User: The target is a response regulatory domain-containing protein from Alphaproteobacteria.

Target sequence: MADRPYRVFIVDDDFLIVEYLRDAVEDLGLTVAGTAATADDATRLTLETRPDIVLMDVRLRGNGDGVDAARSIHAELDVPIIFITGSNEPQTLERINQDCPRAVLIKPITPDQLHTVLRDTLD

Starting minibinder: SDVELFEDLIHSVENSQSILELIMYKADKRIKATGSGDAKELYANAKAGQDELLKIRAVLYKVLAEARKAEQ

Co-folded model of the target and the binder:
């Protein structure tokens, strides 16, 4: 059992979705290490904070998407990434699977789906 | 293009569905803590909204499929 709560980094460009994910993460007794709304910030801040797991929304504002960020992160840090994507994005799923993700969640994200994947990843 | 438009609309609907999940999550916690009648009403209304958004999303997928076929 870890000596401290596991640390989760959240990447999503919607403040309310970040609030939802933060609340659900914290209800499991985990800690939110940080959040980001763009691929560039996701890459930089994940590498700075070195979380135990990343929740990565694929569709982000600005240049690059969550798959681009995951590739950049994985070039330097071996952290499990859980992707969040839309329900009809087969070409995006192909790109995601090339990064060997820990899991892929399809929107809308329910608390049960999130809790299950976090427990399975952190065990 | 129509494909891009309907992809964006589906994205927006899916974000709205996630916000309804947040609302239901917080309402459920309040129901369990206090039995609040207002929280029960909020939960029920959010759940009904989620059910309607699922119907809208299903139609948007059909329209998107038609738009993709027209662009082939």
């Amino acid at each position: 059992m870890a000596d401290r709560p596991y640390r989760v980094f959240i990447v999503d460009d919607d403040f309310l979705i970040v609030e939802y994910l933060r609340d659900a993460v914290e209800d499991l007794g985990l800690t939110v290490a940080g959040t980001a709304a763009t691929a560039d910030d996701a890459t930089r801040l994940t590498l700075e904070t070195r979380p135990d797991i990343v929740l990565m929304d694929v569709r982000l504002r600005g240049n690059g998407d969550g798959v681009d960020a995951a590739r950049s992160i994985h070039a330097e840090l071996d952290v499990p990434i859980i992707f969040i994507t839309g329900s009809n994005e087969p070409q995006t799923l192909e790109r995601i699977n090339q990064d060997c993700p820990r899991a892929v969640l399809i929107k809308p994200i329910t608390p049960d789906q999130l809790h299950t994947v976090l427990r399975d990843t952190l065990d | 293009s129509d494909v891009e438009l309907f992809e964006d609309l589906i994205h927006s609907v899916e974000n709205s569905q996630s916000i309804l999940e947040l609302i239901m999550y917080k309402a459920d916690k309040r129901i369990k803590a206090t039995g609040s009648g207002d929280a029960k009403e909020l939960y029920a209304n959010a759940k009904a909204g989620q059910d309607e958004l699922l119907k809208i999303r299903a139609v948007l997928y059909k329209v998107l499929a038609e738009a993709r076929k027209a662009e082939q």

All structures and binding outcomes here are computed, not measured. What does S18W do to the binder?

Expert: S18W is predicted to be deleterious. Ser18, in the binder's first helix, rests against target Ile17, and the candidate has no reliable bound structure. Tryptophan may be too bulky here.

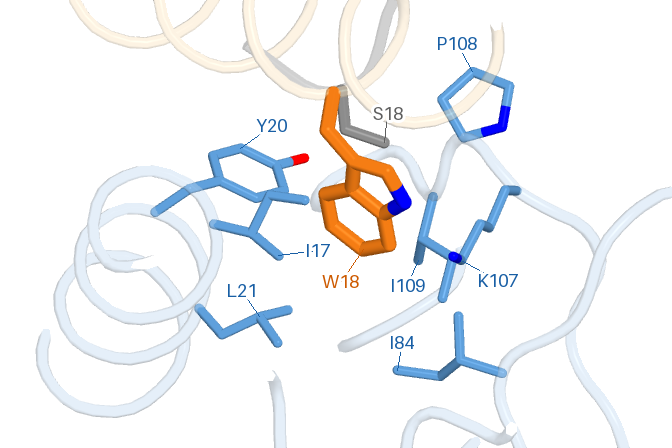
S18W, with the old side chain gray, the new one orange, and target residues including Ile17, Tyr20 and Ile109 blue. Each close-up shows one of several predicted models, with close polar atoms joined by dashes; only those that persist from model to model count as bonds in the text.

User: What about E21R with Y25A?

Expert: The pair is computed to be strongly unfavorable. In the parent, Glu21 touches target Tyr20 and Thr110, while Tyr25 lies across target Tyr20, Asp23, Ala24 and Pro111 and hydrogen-bonds to Asp27. Alanine could hardly cover that surface, though the candidate's placement is uncertain.

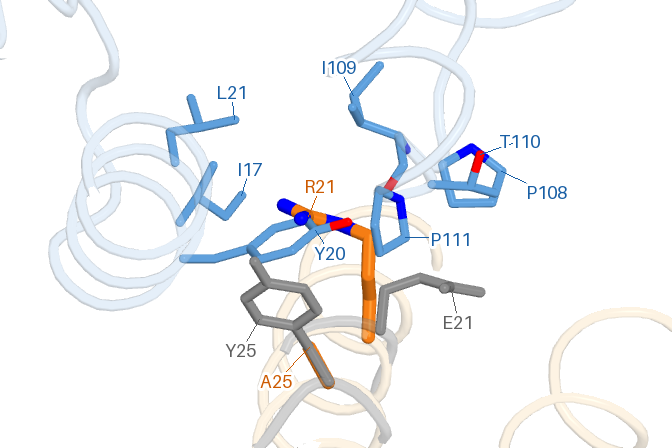
E21R and Y25A overlaid on the parent's pose, near target Tyr20, Thr110 and Pro111.

User: And E21R alone?

Expert: E21R is predicted to be deleterious, though less so than the pair, suggesting that Tyr25 matters too. No dependable structure shows what arginine does in place of glutamate.

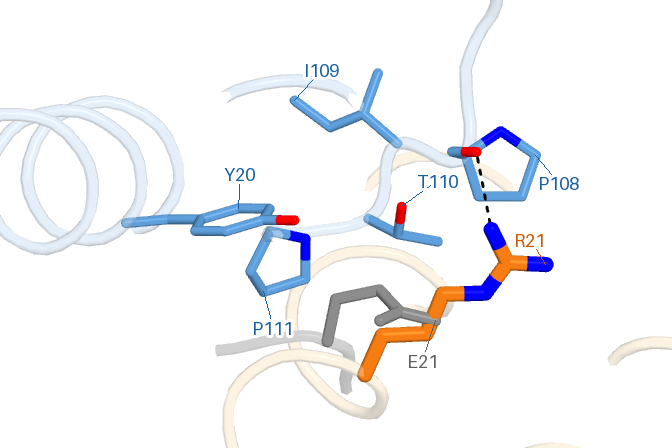
E21R beside target Tyr20 and Thr110.

User: How do H11Q, E14K and N15P fare together?

Expert: They are computed to be unfavorable. The parent's His11 touches target Arg59, and its Glu14 and Asn15 hydrogen-bond to target Ser87 and Lys107, respectively. The new contacts are uncertain. Proline may disrupt the helix, but its effect is not isolated.

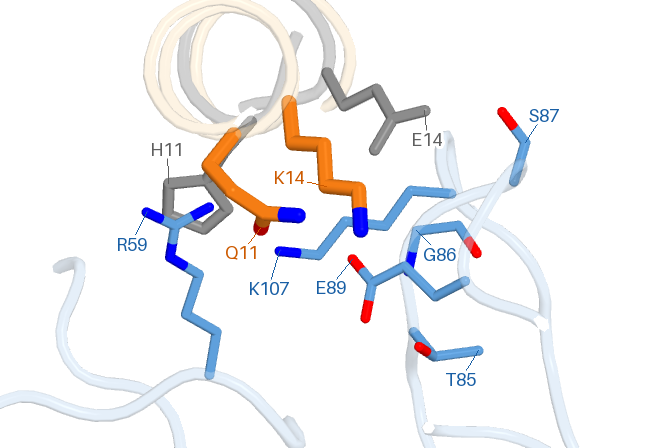
E14K and H11Q overlaid on the parent's pose, near target Arg59 and Ser87.

User: What about Q17S with L22T?

Expert: This candidate is predicted to be deleterious. Binder Gln17 meets target Pro108, and binder Leu22 meets target Tyr20. Both replacements are smaller and less suited to a helix, a possible cause that no reliable structure confirms.

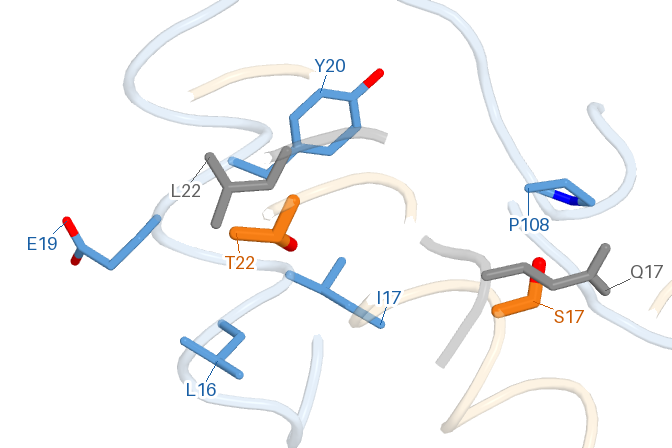
L22T and Q17S near target Tyr20 and Pro108.

User: And N15V with R57P?

Expert: The combination is computed to be unfavorable. Binder Asn15 and Arg57, the latter in the second helix, both hydrogen-bond to target Lys107. Neither new side chain can do that, although how this candidate sits is unclear.

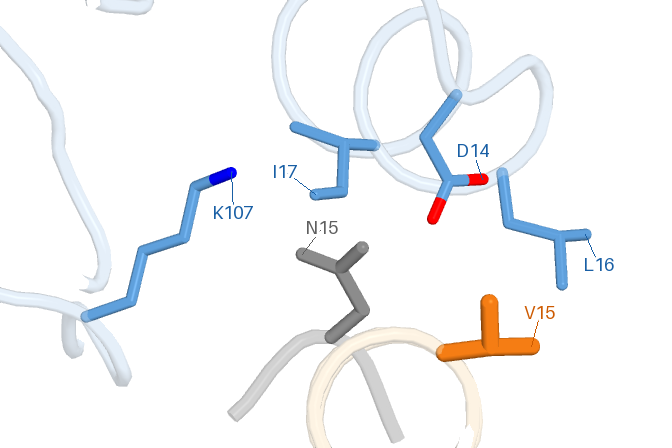
N15V near target Asp14, Ile17 and Lys107.

User: What does E14F do?

Expert: E14F is predicted to be neutral, so the parent stays. Glutamate's hydrogen bonds to target Ser87 give way to ring contacts with Gly86 and Lys107, and binder Tyr61 also loses its bond to Ser87. The new packing may offset those losses.

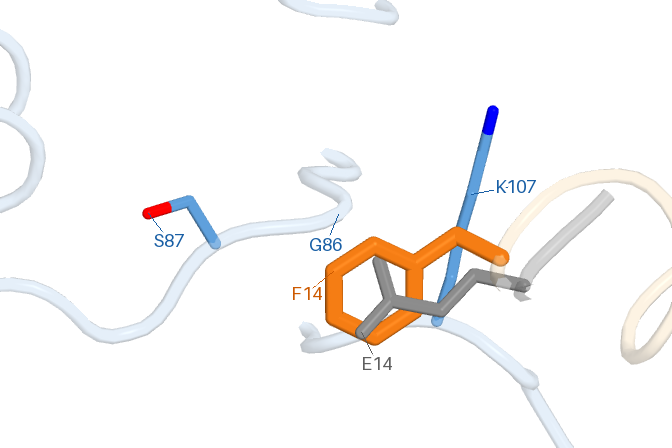
E14F beside target Gly86, Ser87 and Lys107.

User: How about E7L, E14K and E21Y?

Expert: Together they are predicted to be deleterious. Binder Glu7 only grazes target Arg59, whereas the other two glutamates engage target Ser87, Tyr20 and Thr110. The candidate cannot be placed reliably, and no single change can be blamed.

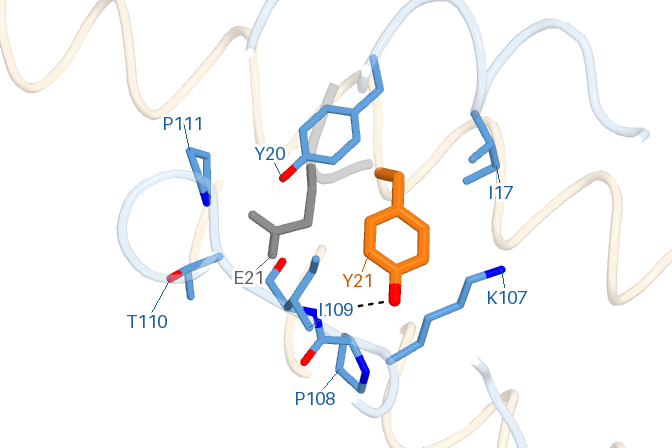
E21Y near target Tyr20, Thr110 and Pro111.

User: What happens with Q17A?

Expert: Q17A is predicted to be beneficial, and this candidate becomes the parent. Alanine keeps the contact with target Pro108. Binder Glu21, Leu22 and Leu54 gain contacts with target Ile109, Leu16 and Pro108, respectively, while binder Glu14 loses its bonds to Ser87. A small, helix-friendly residue may let the surfaces settle closer.

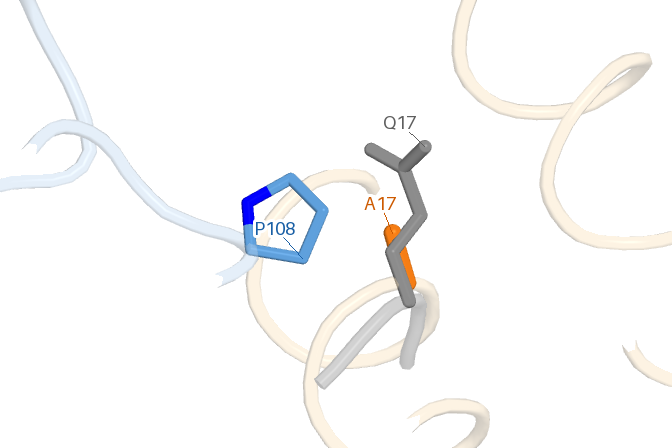
Q17A beside target Pro108.

User: And L54F?

Expert: L54F is predicted to be neutral and is not kept. Either side chain reaches target Pro108 from the second helix. Binder Glu14 regains a bond to the target's Ser87 backbone, with no evident net benefit.

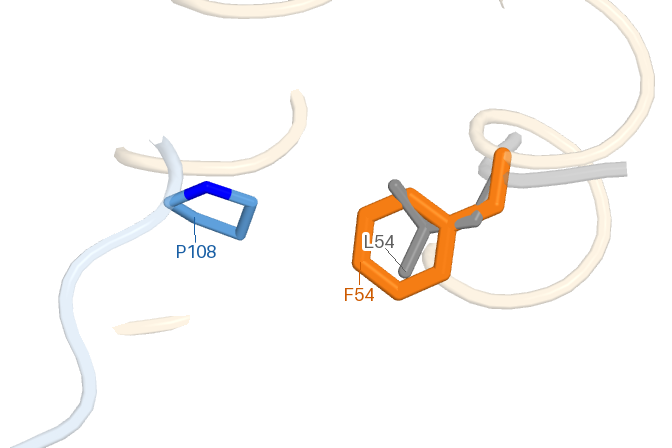
L54F beside target Pro108.

User: What about E21S?

Expert: E21S is computed to be strongly unfavorable. Serine still touches target Tyr20 but loses Ile109 and Thr110. It is probably too short to span the gap between the target's helix and loop.

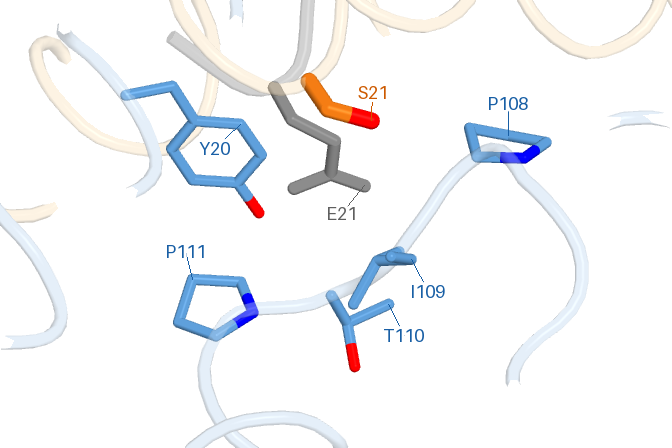
E21S near target Tyr20, Ile109 and Thr110.

User: How does K29Y fare?

Expert: The change is predicted to be deleterious. Binder Lys29 forms a salt bridge with target Asp27, whereas tyrosine finds no lasting partner. Binder Leu22 also loses target Leu16, and renewed bonds from binder Glu14 to Ser87 apparently do not compensate.

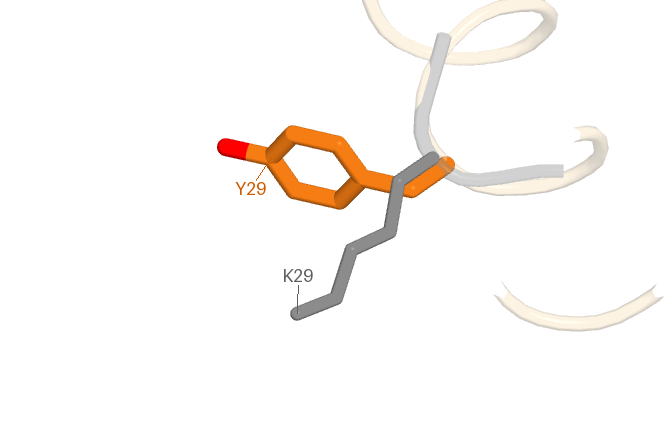
K29Y with the parent overlaid on the new pose, and no target residue near enough to draw.

User: And E21K?

Expert: E21K is predicted to be strongly deleterious. Glutamate contacts target Tyr20, Ile109 and Thr110, but lysine yields no trustworthy arrangement. As with arginine, length alone seems insufficient.

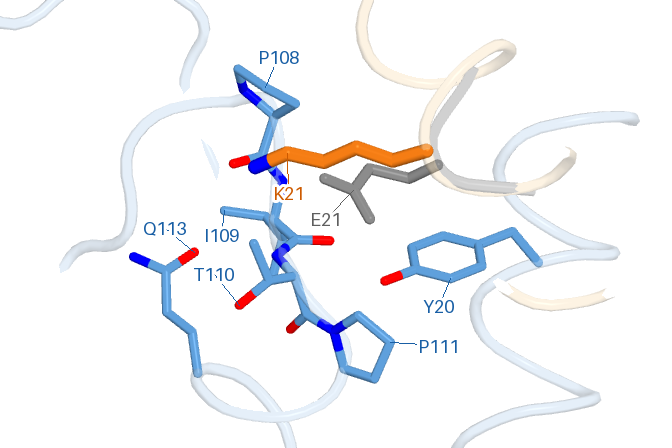
E21K overlaid on the parent's pose, near target Tyr20, Ile109 and Thr110.

User: What about E21D with R68A?

Expert: This pair is computed to be strongly unfavorable. Aspartate keeps Glu21's charge with less reach, and alanine removes binder Arg68's salt bridge to target Glu89. Either could matter, and the bound geometry is uncertain.

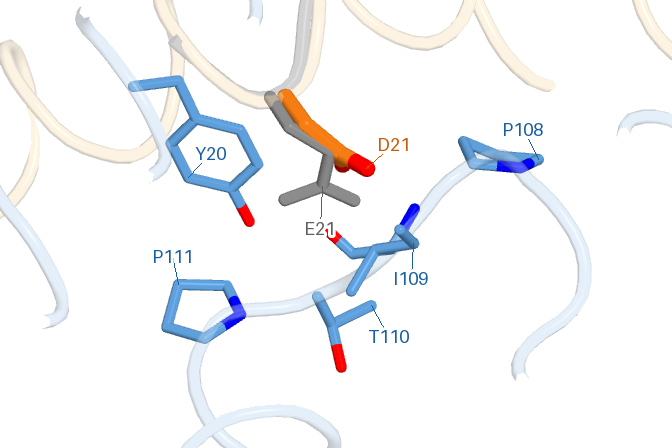
E21D near target Tyr20, Ile109 and Thr110.

User: What do N15K, L22Y and V59L do?

Expert: They are computed to be favorable, and all three enter the parent. At binder position 15, a hydrogen bond to target Lys107 gives way to salt bridges with Asp12 and Asp13, despite Lys107's like charge nearby. Binder Tyr22 keeps target Tyr20, trades Leu16 for Glu19 and hydrogen-bonds to Asp23. Position 59 has no consistent target contact before or after. Better pairing with the target's acidic residues plausibly helps, but the credit belongs to the group.

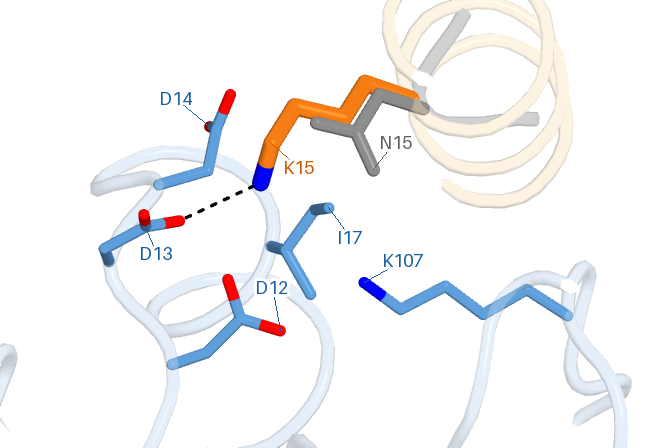
N15K near target Asp12, Asp13, Asp14 and Lys107.

User: How about E14S with S18Q?

Expert: The pair is predicted to be strongly beneficial and is carried forward. Binder Ser14 keeps the contact with target Gly86 and adds a hydrogen bond to its backbone. Where Ser18 touched only target Ile17, Gln18 also reaches Tyr20, Pro108 and Ile109, bonding to the Ile109 backbone. Both changes may help anchor the target's loops.

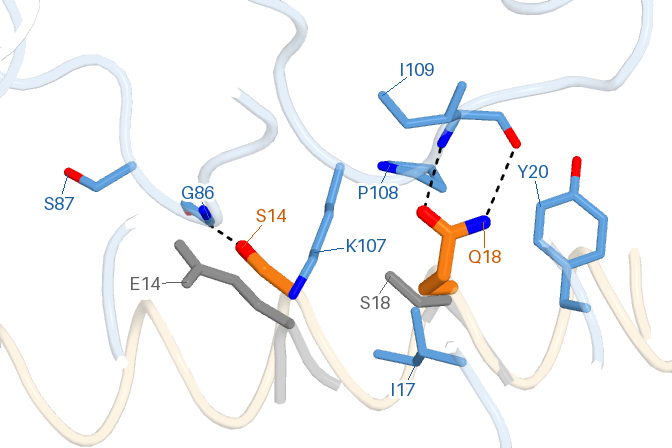
S18Q and E14S near target Ile17, Tyr20, Gly86 and Ile109.

User: And Q18H?

Expert: Q18H is computed to be strongly unfavorable. Histidine retains glutamine's partners, including the backbone bond to target Ile109, and adds Lys107. The contacts therefore do not explain the drop.

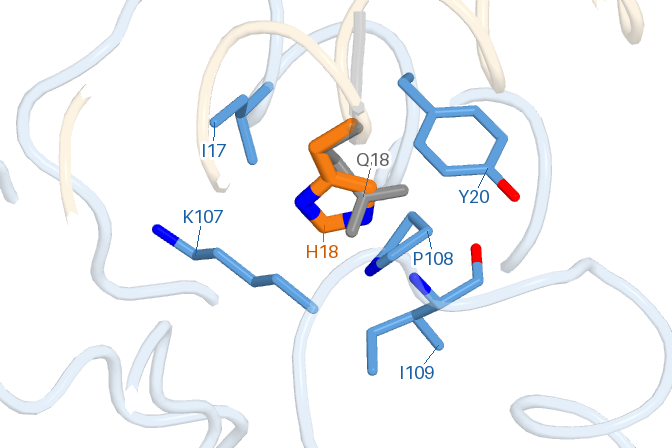
Q18H among target Ile17, Tyr20, Lys107, Pro108 and Ile109.

User: What about E7A, S14Y and Y22V?

Expert: This candidate is predicted to be strongly deleterious. Binder position 7 stays peripheral. Tyr14 touches more of the target but lacks serine's bond to Gly86, and Val22 keeps target Tyr20 while losing Glu19 and Asp23. Binder Gln18 and Glu21 also lose target Tyr20, so the cost may be spread across several sites.

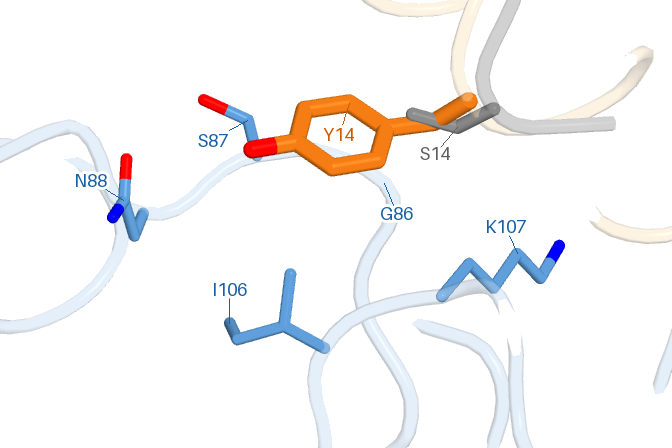
S14Y near target Gly86, Ser87, Ile106 and Lys107.

User: How do R57E and Y61L fare?

Expert: They are computed to be unfavorable. Binder Arg57 bonds to the target's Lys107 backbone, whereas glutamate only brushes Gly86. Binder Tyr61 hydrogen-bonds to target Asn88 and touches Glu89, while leucine makes no persistent contact. The second helix probably loses part of its hold.

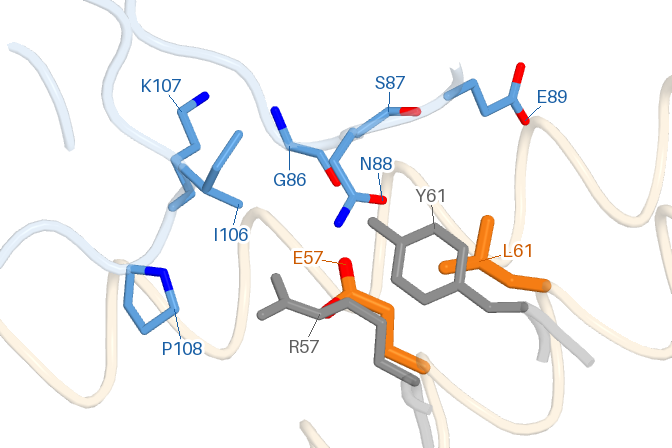
Y61L and R57E near target Gly86, Asn88, Glu89 and Lys107.

User: Which candidate ranks highest, and what does this target want?

Expert: The best carries E14S, N15K, Q17A, S18Q, L22Y and V59L. It is predicted to be far more favorable than the start, with a confidently modelled interface.

Its sequence: SDVELFEDLIHSVSKSAQILEYIMYKADKRIKATGSGDAKELYANAKAGQDELLKIRALLYKVLAEARKAEQ

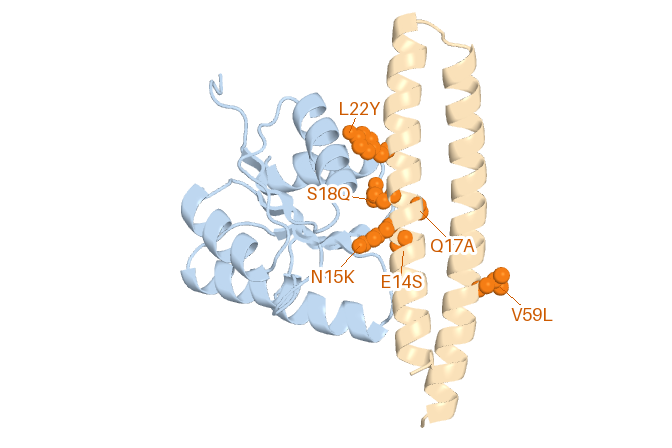
The whole complex, with the target pale blue, the binder pale orange and side chains that differ from the start as orange spheres.

The predictions favor a first helix with glutamine at 18 and glutamate at 21, both spanning target Tyr20 and the loop from Pro108 to Pro111. Small residues suit the neighboring sites: alanine at 17 against target Pro108 and, judged only alongside Gln18, serine at 14 against target Gly86.

The target's acidic residues are best met by binder lysines at 15 and 29 and hydrogen-bonding tyrosines at 22 and 25, though the support for 15 and 22 comes from combined changes. On the second helix, the favored design keeps Arg57, Tyr61 and Arg68, which engage target Lys107, Asn88 and Glu89.

The predictions disfavor tryptophan or histidine at binder position 18, serine or a positive charge at 21, and tyrosine at 29. Combinations that put proline in a helix or remove an interface tyrosine also fare poorly, while phenylalanine at 14 or 54 brings no computed gain.